Researcher: The target is a bacterial SnoaL-like protein: MIRPFNARMKAPLKPAIRNVYADGDTVIVFFDARGIARDGKPYVNTYAWFLDMRDDRIIRASAFFDSVAFNDFWTRVTPSE

The starting binder is an antibody Fv: VH: EVQLVESGGGLVKPGGSLRLSCAASGFDLSDFIVNWVRQAPGKGLEWVGRIYSYLTPEPTDYAAPVKGRFTISRDDSKNTLYLQMNSLKSEDTAVYYCTTLMLIIERLEIYDYWGQGTLVTVSS VL: QSVLTQPPSVSGAPGQRVTISCTGSSSKIGSSRGVYWYQQLPGTAPKLIIYGNKPRPSGVPDRFSASKSGPSASLAITGLQAEDEADYYCQSHDESDGGPWVFGTGTKVTVL

This is the structural model for those sequences.
Amino acid sequence: MIRPFNARMKAPLKPAIRNVYADGDTVIVFFDARGIARDGKPYVNTYAWFLDMRDDRIIRASAFFDSVAFNDFWTRVTPSE
Amino acid sequence: EVQLVESGGGLVKPGGSLRLSCAASGFDLSDFIVNWVRQAPGKGLEWVGRIYSYLTPEPTDYAAPVKGRFTISRDDSKNTLYLQMNSLKSEDTAVYYCTTLMLIIERLEIYDYWGQGTLVTVSS
Amino acid sequence: QSVLTQPPSVSGAPGQRVTISCTGSSSKIGSSRGVYWYQQLPGTAPKLIIYGNKPRPSGVPDRFSASKSGPSASLAITGLQAEDEADYYCQSHDESDGGPWVFGTGTKVTVL
């Protein structure tokens, strides 16, 4: 996901944390992100990363984000070679 | 290359005013939540307040002891926060820090940045 | 008015394990924002070593670990080194977005 995503970017995502939540062994990072796509238009989204912890390590990361904004970006922007 | 630098501290009499600055380099302050934290000499850490990113309708929060006396503002053209302190009391004597929490998406990395602090002394 | 209580000091020899407790009301320690831990070396600004109860920021050694149980949070330092001699603070949040930060009373770690 990172490489195909970065191949569509002119300027990388700049995240800004809204909140960090914790529930048992799950940490949730809630943040806004914006960047500039290769076509010069912005990509803007809001993410929630669910980080499952075990023995002081992240063992799984799951992401929730606006699929409408993502799909528009993903289908509109051609990746670089 | 990310850096926060506080300035504007000094000696002031009770009832006086002082404005602290928190200047950022390497990132745009307006995108981030920034907290002010103070530490009286030889004492522990105490939260003062925060300013939210430009996306938040209610941009600032304050600790009860400073509500109505302190105001946090932002000048985006200078990439600088200000802490305006009015009606200063001796218990406001402290080193004042600004701090923010940063995320590096590519590596799932979170870390903090703090300035070096600026000393405010409120004394007759 | 709740406080987060820490022991004023703990000490250990190099290579040993020390622990620092942080106790308070369940509304502080049980906050959905989690408990944070900071290290403050003499004459410097604090540095975050634990956020959200357990994760370590990049660059923090894995000999620092934290846990939370009931009204208590705990920071452990294993393999204690001279450079670990510092003041340590826990921090919680009041509930909801925009709640105040609440710091613990602080613990001085001494390496013997």

Where do they meet?

Modeller: Mostly on the target's strands. Heavy-chain CDR-H3 covers a hydrophobic patch around Pro15, Ile17, Phe31 and Trp49, while the light chain meets Asn19, Tyr21, Ala22, Asp25 and Asp56. H: and L: mark the binder's chains, each numbered sequentially; unprefixed residues are the target's. All structures and binding outcomes here are computed, not measured.

Researcher: What does H:p.Ile105Trp + H:p.Leu108Phe do in CDR-H3?

Modeller: Predicted binding is essentially unchanged. The tryptophan keeps the isoleucine's contacts with Leu13, Pro15, Phe31 and Trp49 and adds Tyr47, while H:Phe108 rests on Trp49 as the leucine does. The extra bulk fits without evident benefit, so the starting design remains the current lead.

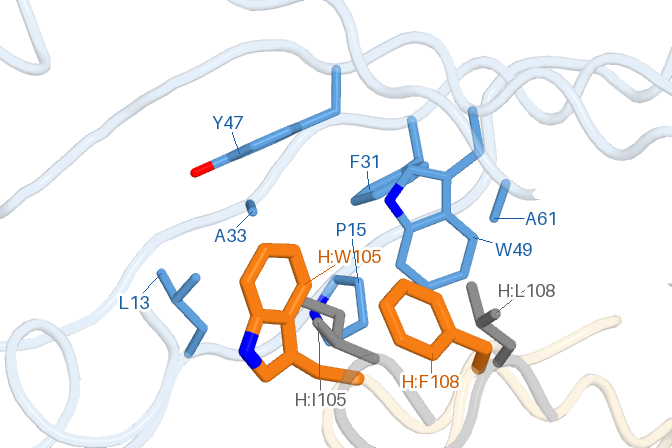
H:p.Ile105Trp + H:p.Leu108Phe near Leu13, Pro15, Phe31, Tyr47 and Trp49, with old side chains gray, new ones orange and target residues blue. Only one of the repeated predictions is pictured each time, with dashes for its possible hydrogen bonds; the description keeps to bonds found in a majority of the models.

Researcher: And L:p.Tyr36Phe, in CDR-L1?

Modeller: Predicted binding stays level. The tyrosine only grazes Val20; without the hydroxyl, the ring settles against it, but that is not enough to replace the current lead.

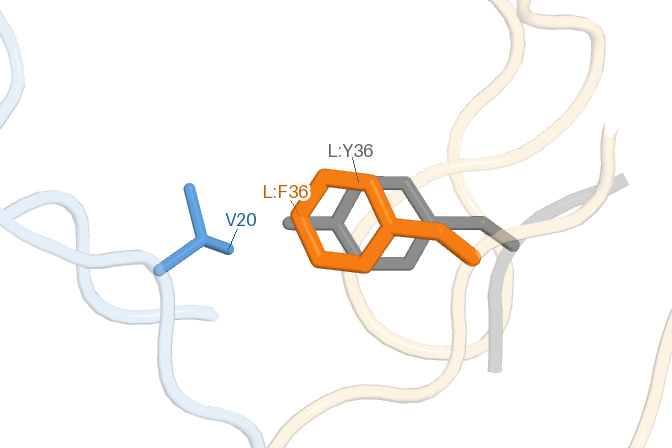
L:p.Tyr36Phe beside Val20.

Researcher: What about H:p.Leu101Tyr + L:p.Arg56Asn?

Modeller: Predicted binding is far weaker. In the current lead, H:Leu101 of CDR-H3 lies against Ile17, and L:Arg56 of CDR-L2 hydrogen-bonds to the backbone of Asp56. The variant has no reliable pose to inspect. Tyrosine might crowd the interface, or asparagine might be too short, but the two cannot be separated.

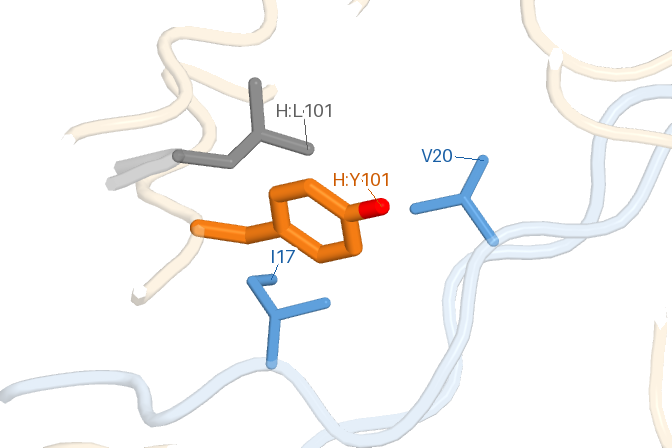
H:p.Leu101Tyr with Ile17 and Val20.

Researcher: How does H:p.Ile33Thr + H:p.Tyr54Asp fare?

Modeller: There is little change in predicted binding, and the current lead stands. In CDR-H1, threonine gives up the isoleucine's contact with Arg18 and just brushes Ile17. In CDR-H2, aspartate loses the tyrosine's packing and hydrogen bond with Arg34, forming no lasting contact despite its complementary charge. Those interactions seem dispensable.

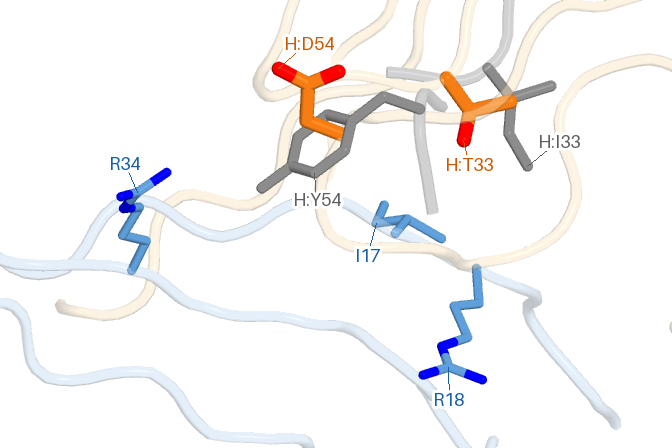
H:p.Ile33Thr + H:p.Tyr54Asp near Ile17, Arg18 and Arg34.

Researcher: What happens with H:p.Leu103Phe, in CDR-H3?

Modeller: Predicted binding is stronger, making this variant the current lead. Phenylalanine retains the leucine's contacts with Pro15, Ile17, Phe31 and Trp49 and also reaches Val29. A broad ring probably fills this aliphatic and aromatic patch more completely. Nearby, H:Leu108 picks up Leu51 and H:Ile110 picks up Val20, though H:Leu101 leaves Ile17 and H:Tyr54 loses its packing against Arg34.

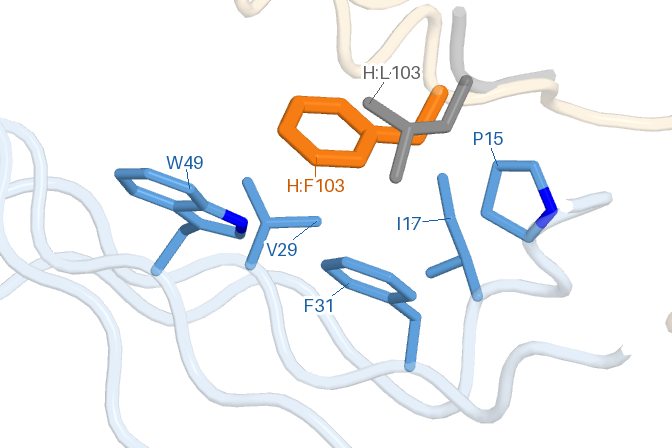
H:p.Leu103Phe among Pro15, Ile17, Val29, Phe31 and Trp49.

Researcher: And H:p.Phe32Gln + L:p.Pro55Phe?

Modeller: The pair gives stronger predicted binding and is carried forward. In CDR-H1, a nonpolar contact with Ala16 gives way to a hydrogen bond from glutamine to the backbone of Pro15. In CDR-L2, phenylalanine keeps the proline's contacts with Val27 and Met53 and extends to Asp25. L:Tyr51 also gains Val27, while H:Ile110 loses Ile17 and Val29. Either the polar bond or the wider packing could explain the gain.

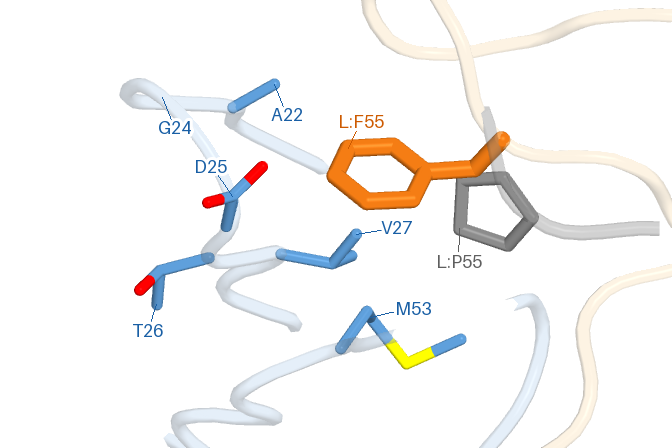
L:p.Pro55Phe with Asp25, Val27 and Met53.

Researcher: What does L:p.Arg33His do in CDR-L1?

Modeller: It makes predicted binding weaker, so it is dropped. Histidine lies against Tyr21 just as arginine does, but neighboring L:Ser32 loses its backbone-to-backbone hydrogen bond with Ala22. That bond may hold the loop in register, and new contacts elsewhere, including a hydrogen bond from L:Tyr36 to Asn19, apparently fail to compensate.

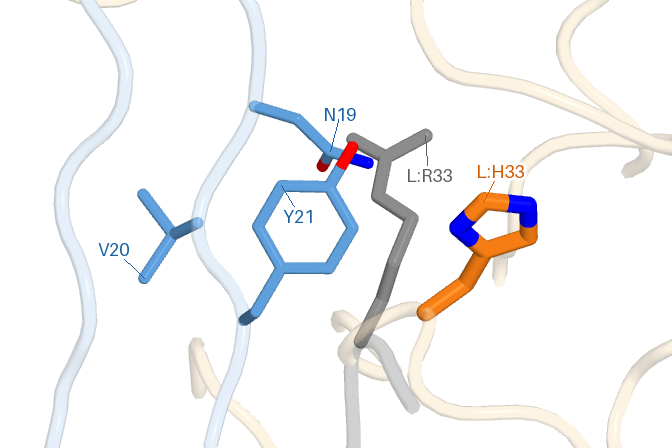
L:p.Arg33His near Asn19, Val20 and Tyr21.

Researcher: And next door, L:p.Gly34Ala?

Modeller: Predicted binding is weaker than the current lead's. Glycine has no stable target contact. Alanine touches Tyr21, but L:Arg33 loses that ring, and the hydrogen bonds from L:Ser32 to Ala22 and H:Tyr54 to Arg34 disappear. The loop may need glycine's small size or backbone freedom, so glycine stays.

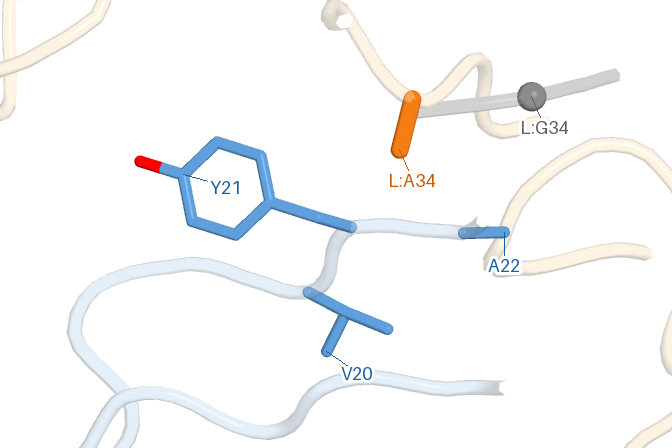
L:p.Gly34Ala beside Val20, Tyr21 and Ala22.

Researcher: How about H:p.Asp31Glu + L:p.Arg56Gln?

Modeller: Weaker predicted binding rules the pair out. In CDR-H1, the aspartate skims Lys14 and its surroundings, whereas the longer glutamate rests against Lys14. L:Arg56 forms a salt bridge with Asp56 in the current lead, and neutral glutamine makes no persistent contact. Losing that charge pair is a plausible cause, though the glutamate may contribute.

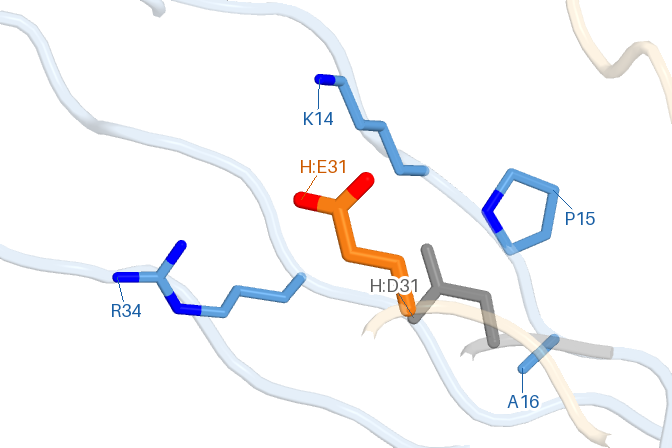
H:p.Asp31Glu near Lys14, Pro15, Ala16 and Arg34.

Researcher: What comes of L:p.Arg33Asn?

Modeller: Predicted binding holds about steady, as does the current lead. The arginine's packing against Tyr21 goes, along with heavy-chain contacts to Asp32 and Arg34. L:Ser32 loses its backbone bond to Ala22, but L:Asn33 takes that bond over. The contrast with histidine suggests that pairing with Ala22 matters more than having arginine here.

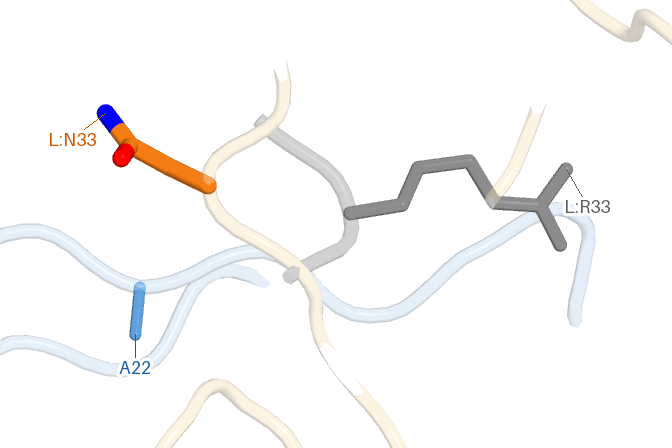
L:p.Arg33Asn beside Ala22, with the old binder overlaid on the new pose.

Researcher: And L:p.Arg33Lys + L:p.Arg56Met?

Modeller: This variant's predicted binding is weaker, and it is set aside. Lysine preserves the contact with Tyr21, but uncharged methionine loses the Asp56 salt bridge and finds no stable partner. H:Tyr54 also loses its hydrogen bond to Arg34. Suspicion again falls on removing L:Arg56, although that change is not isolated.

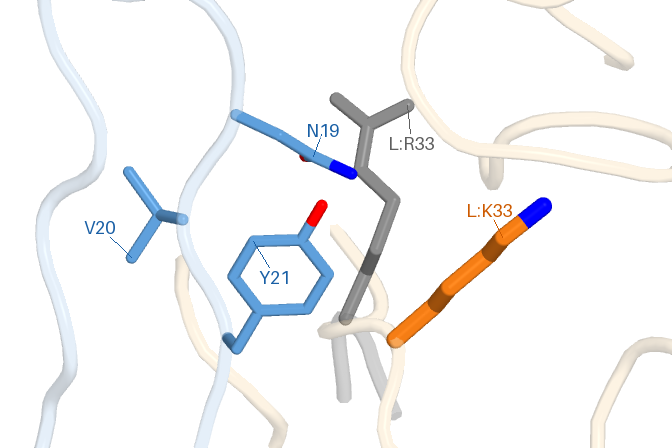
L:p.Arg33Lys near Asn19, Val20 and Tyr21.

Researcher: What about H:p.Tyr54Leu + H:p.Glu106Leu?

Modeller: Predicted binding hardly moves, leaving the current lead in place. H:Leu54 loses the tyrosine's packing and hydrogen bond with Arg34, which again look expendable. Position 106 in CDR-H3 stays peripheral, glancing off Pro12 as glutamate and off Ile2 and Asn6 as leucine.

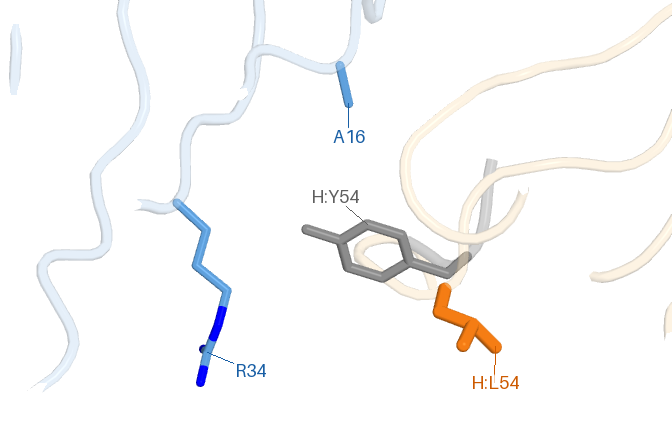
H:p.Tyr54Leu near Ala16 and Arg34.

Researcher: How does H:p.Ile105Leu + L:p.Tyr36Trp turn out?

Modeller: Predicted binding is stronger, and the variant becomes the current lead. By this stage H:Ile105 packs only against Phe31; leucine, which branches farther from the backbone, reaches Leu13 and Pro15 too. Tryptophan turns the tyrosine's faint touch on Val20 into real packing. Better hydrophobic fit is the likely reason, but neither mutation can take the credit alone. Phenylalanine at L:36 also meets Val20, without a predicted gain.

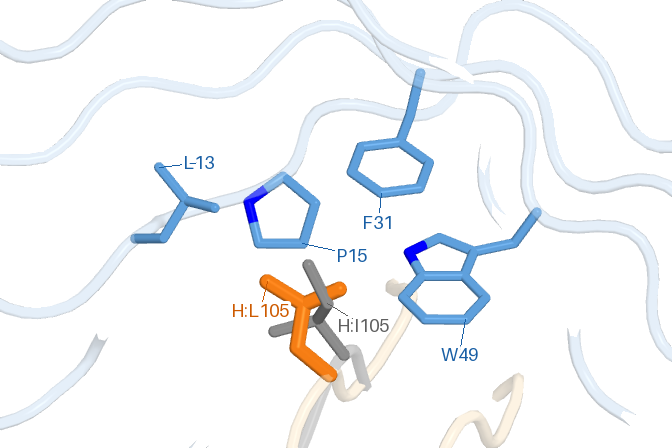
H:p.Ile105Leu with Leu13, Pro15, Phe31 and Trp49.

Researcher: What does L:p.Gly34Ala do in this background?

Modeller: Once more, predicted binding is weaker and glycine is kept. Where glycine makes no lasting contact, alanine merely grazes Val20. The hydrogen bonds from L:Ser32 to Ala22 and L:Arg33 to Asn19 are lost, as is the contact of H:Leu108 with Trp49. Even a methyl group seems to unsettle this loop.

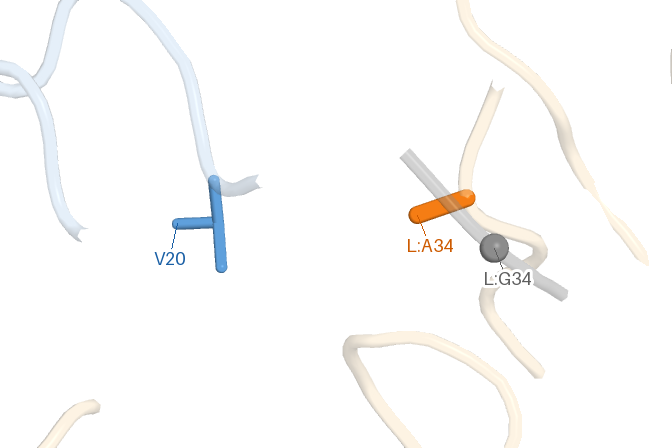
L:p.Gly34Ala beside Val20.

Researcher: And L:p.Ser32Leu, in the same loop?

Modeller: Predicted binding is comparable, so serine stays. Leucine makes the same bond to Ala22, presumably because it uses only backbone atoms. L:Asp97 of CDR-L3 switches its hydrogen bond from Asn19 to Tyr21.

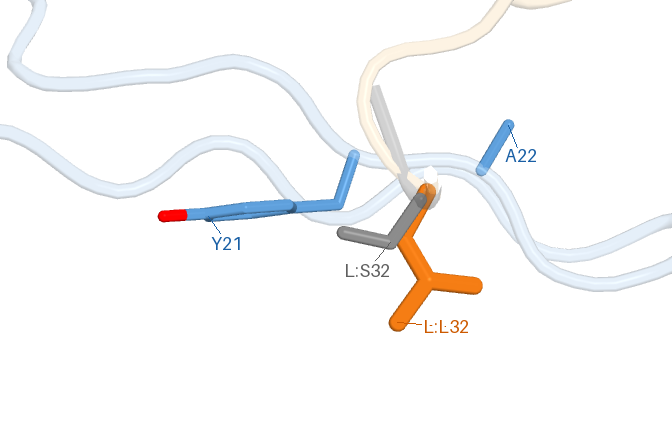
L:p.Ser32Leu near Tyr21 and Ala22.

Researcher: What about H:p.Ile33Tyr?

Modeller: It leaves predicted binding much the same and is not adopted. Tyrosine lies against Ile17 and Arg18, which isoleucine scarcely reaches, and L:Asp97 gains a hydrogen bond to Tyr21. The contacts do not explain why this brings no benefit.

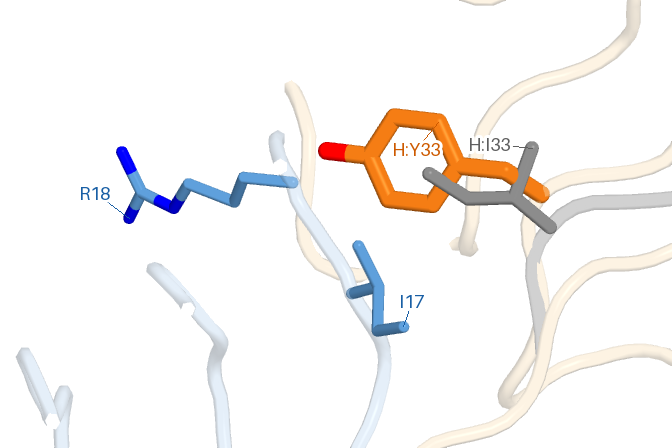
H:p.Ile33Tyr with Ile17 and Arg18.

Researcher: Which design is best overall?

Modeller: The one carrying H:p.Phe32Gln + H:p.Leu103Phe + H:p.Ile105Leu + L:p.Tyr36Trp + L:p.Pro55Phe. Its predicted binding is much stronger than the starting design's, with moderate confidence in the modelled interface.

Its sequence is: VH: EVQLVESGGGLVKPGGSLRLSCAASGFDLSDQIVNWVRQAPGKGLEWVGRIYSYLTPEPTDYAAPVKGRFTISRDDSKNTLYLQMNSLKSEDTAVYYCTTLMFILERLEIYDYWGQGTLVTVSS VL: QSVLTQPPSVSGAPGQRVTISCTGSSSKIGSSRGVWWYQQLPGTAPKLIIYGNKFRPSGVPDRFSASKSGPSASLAITGLQAEDEADYYCQSHDESDGGPWVFGTGTKVTVL

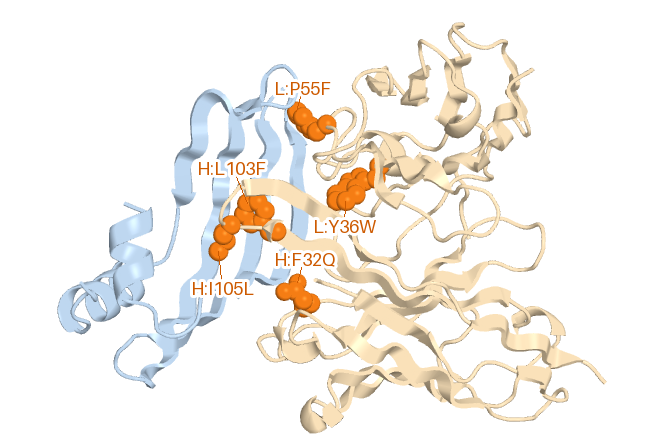
The whole final complex, with the target pale blue, the binder pale orange and the mutated side chains as orange spheres.

Researcher: So what does this target want from a binder?

Modeller: The predictions favor well-fitted hydrophobic side chains, most clearly phenylalanine at H:103 over Pro15, Ile17, Val29, Phe31 and Trp49. Leucines at H:101, H:105 and H:108 surround it. Leucine at H:105 is favored together with tryptophan at L:36 over Val20. Likewise, phenylalanine at L:55, against Val27 and Met53, is favored together with glutamine at H:32, bonded to the Pro15 backbone.

Among polar contacts, the predictions favor a CDR-L1 backbone paired with Ala22, supported by glycine at L:34, and probably arginine at L:56 facing Asp56. They argue against alanine at L:34, histidine at L:33, and especially tyrosine at H:101 combined with asparagine at L:56. H:33, H:54 and the L:32 side chain appear tolerant, and added bulk or contact alone does not reliably make predicted binding stronger.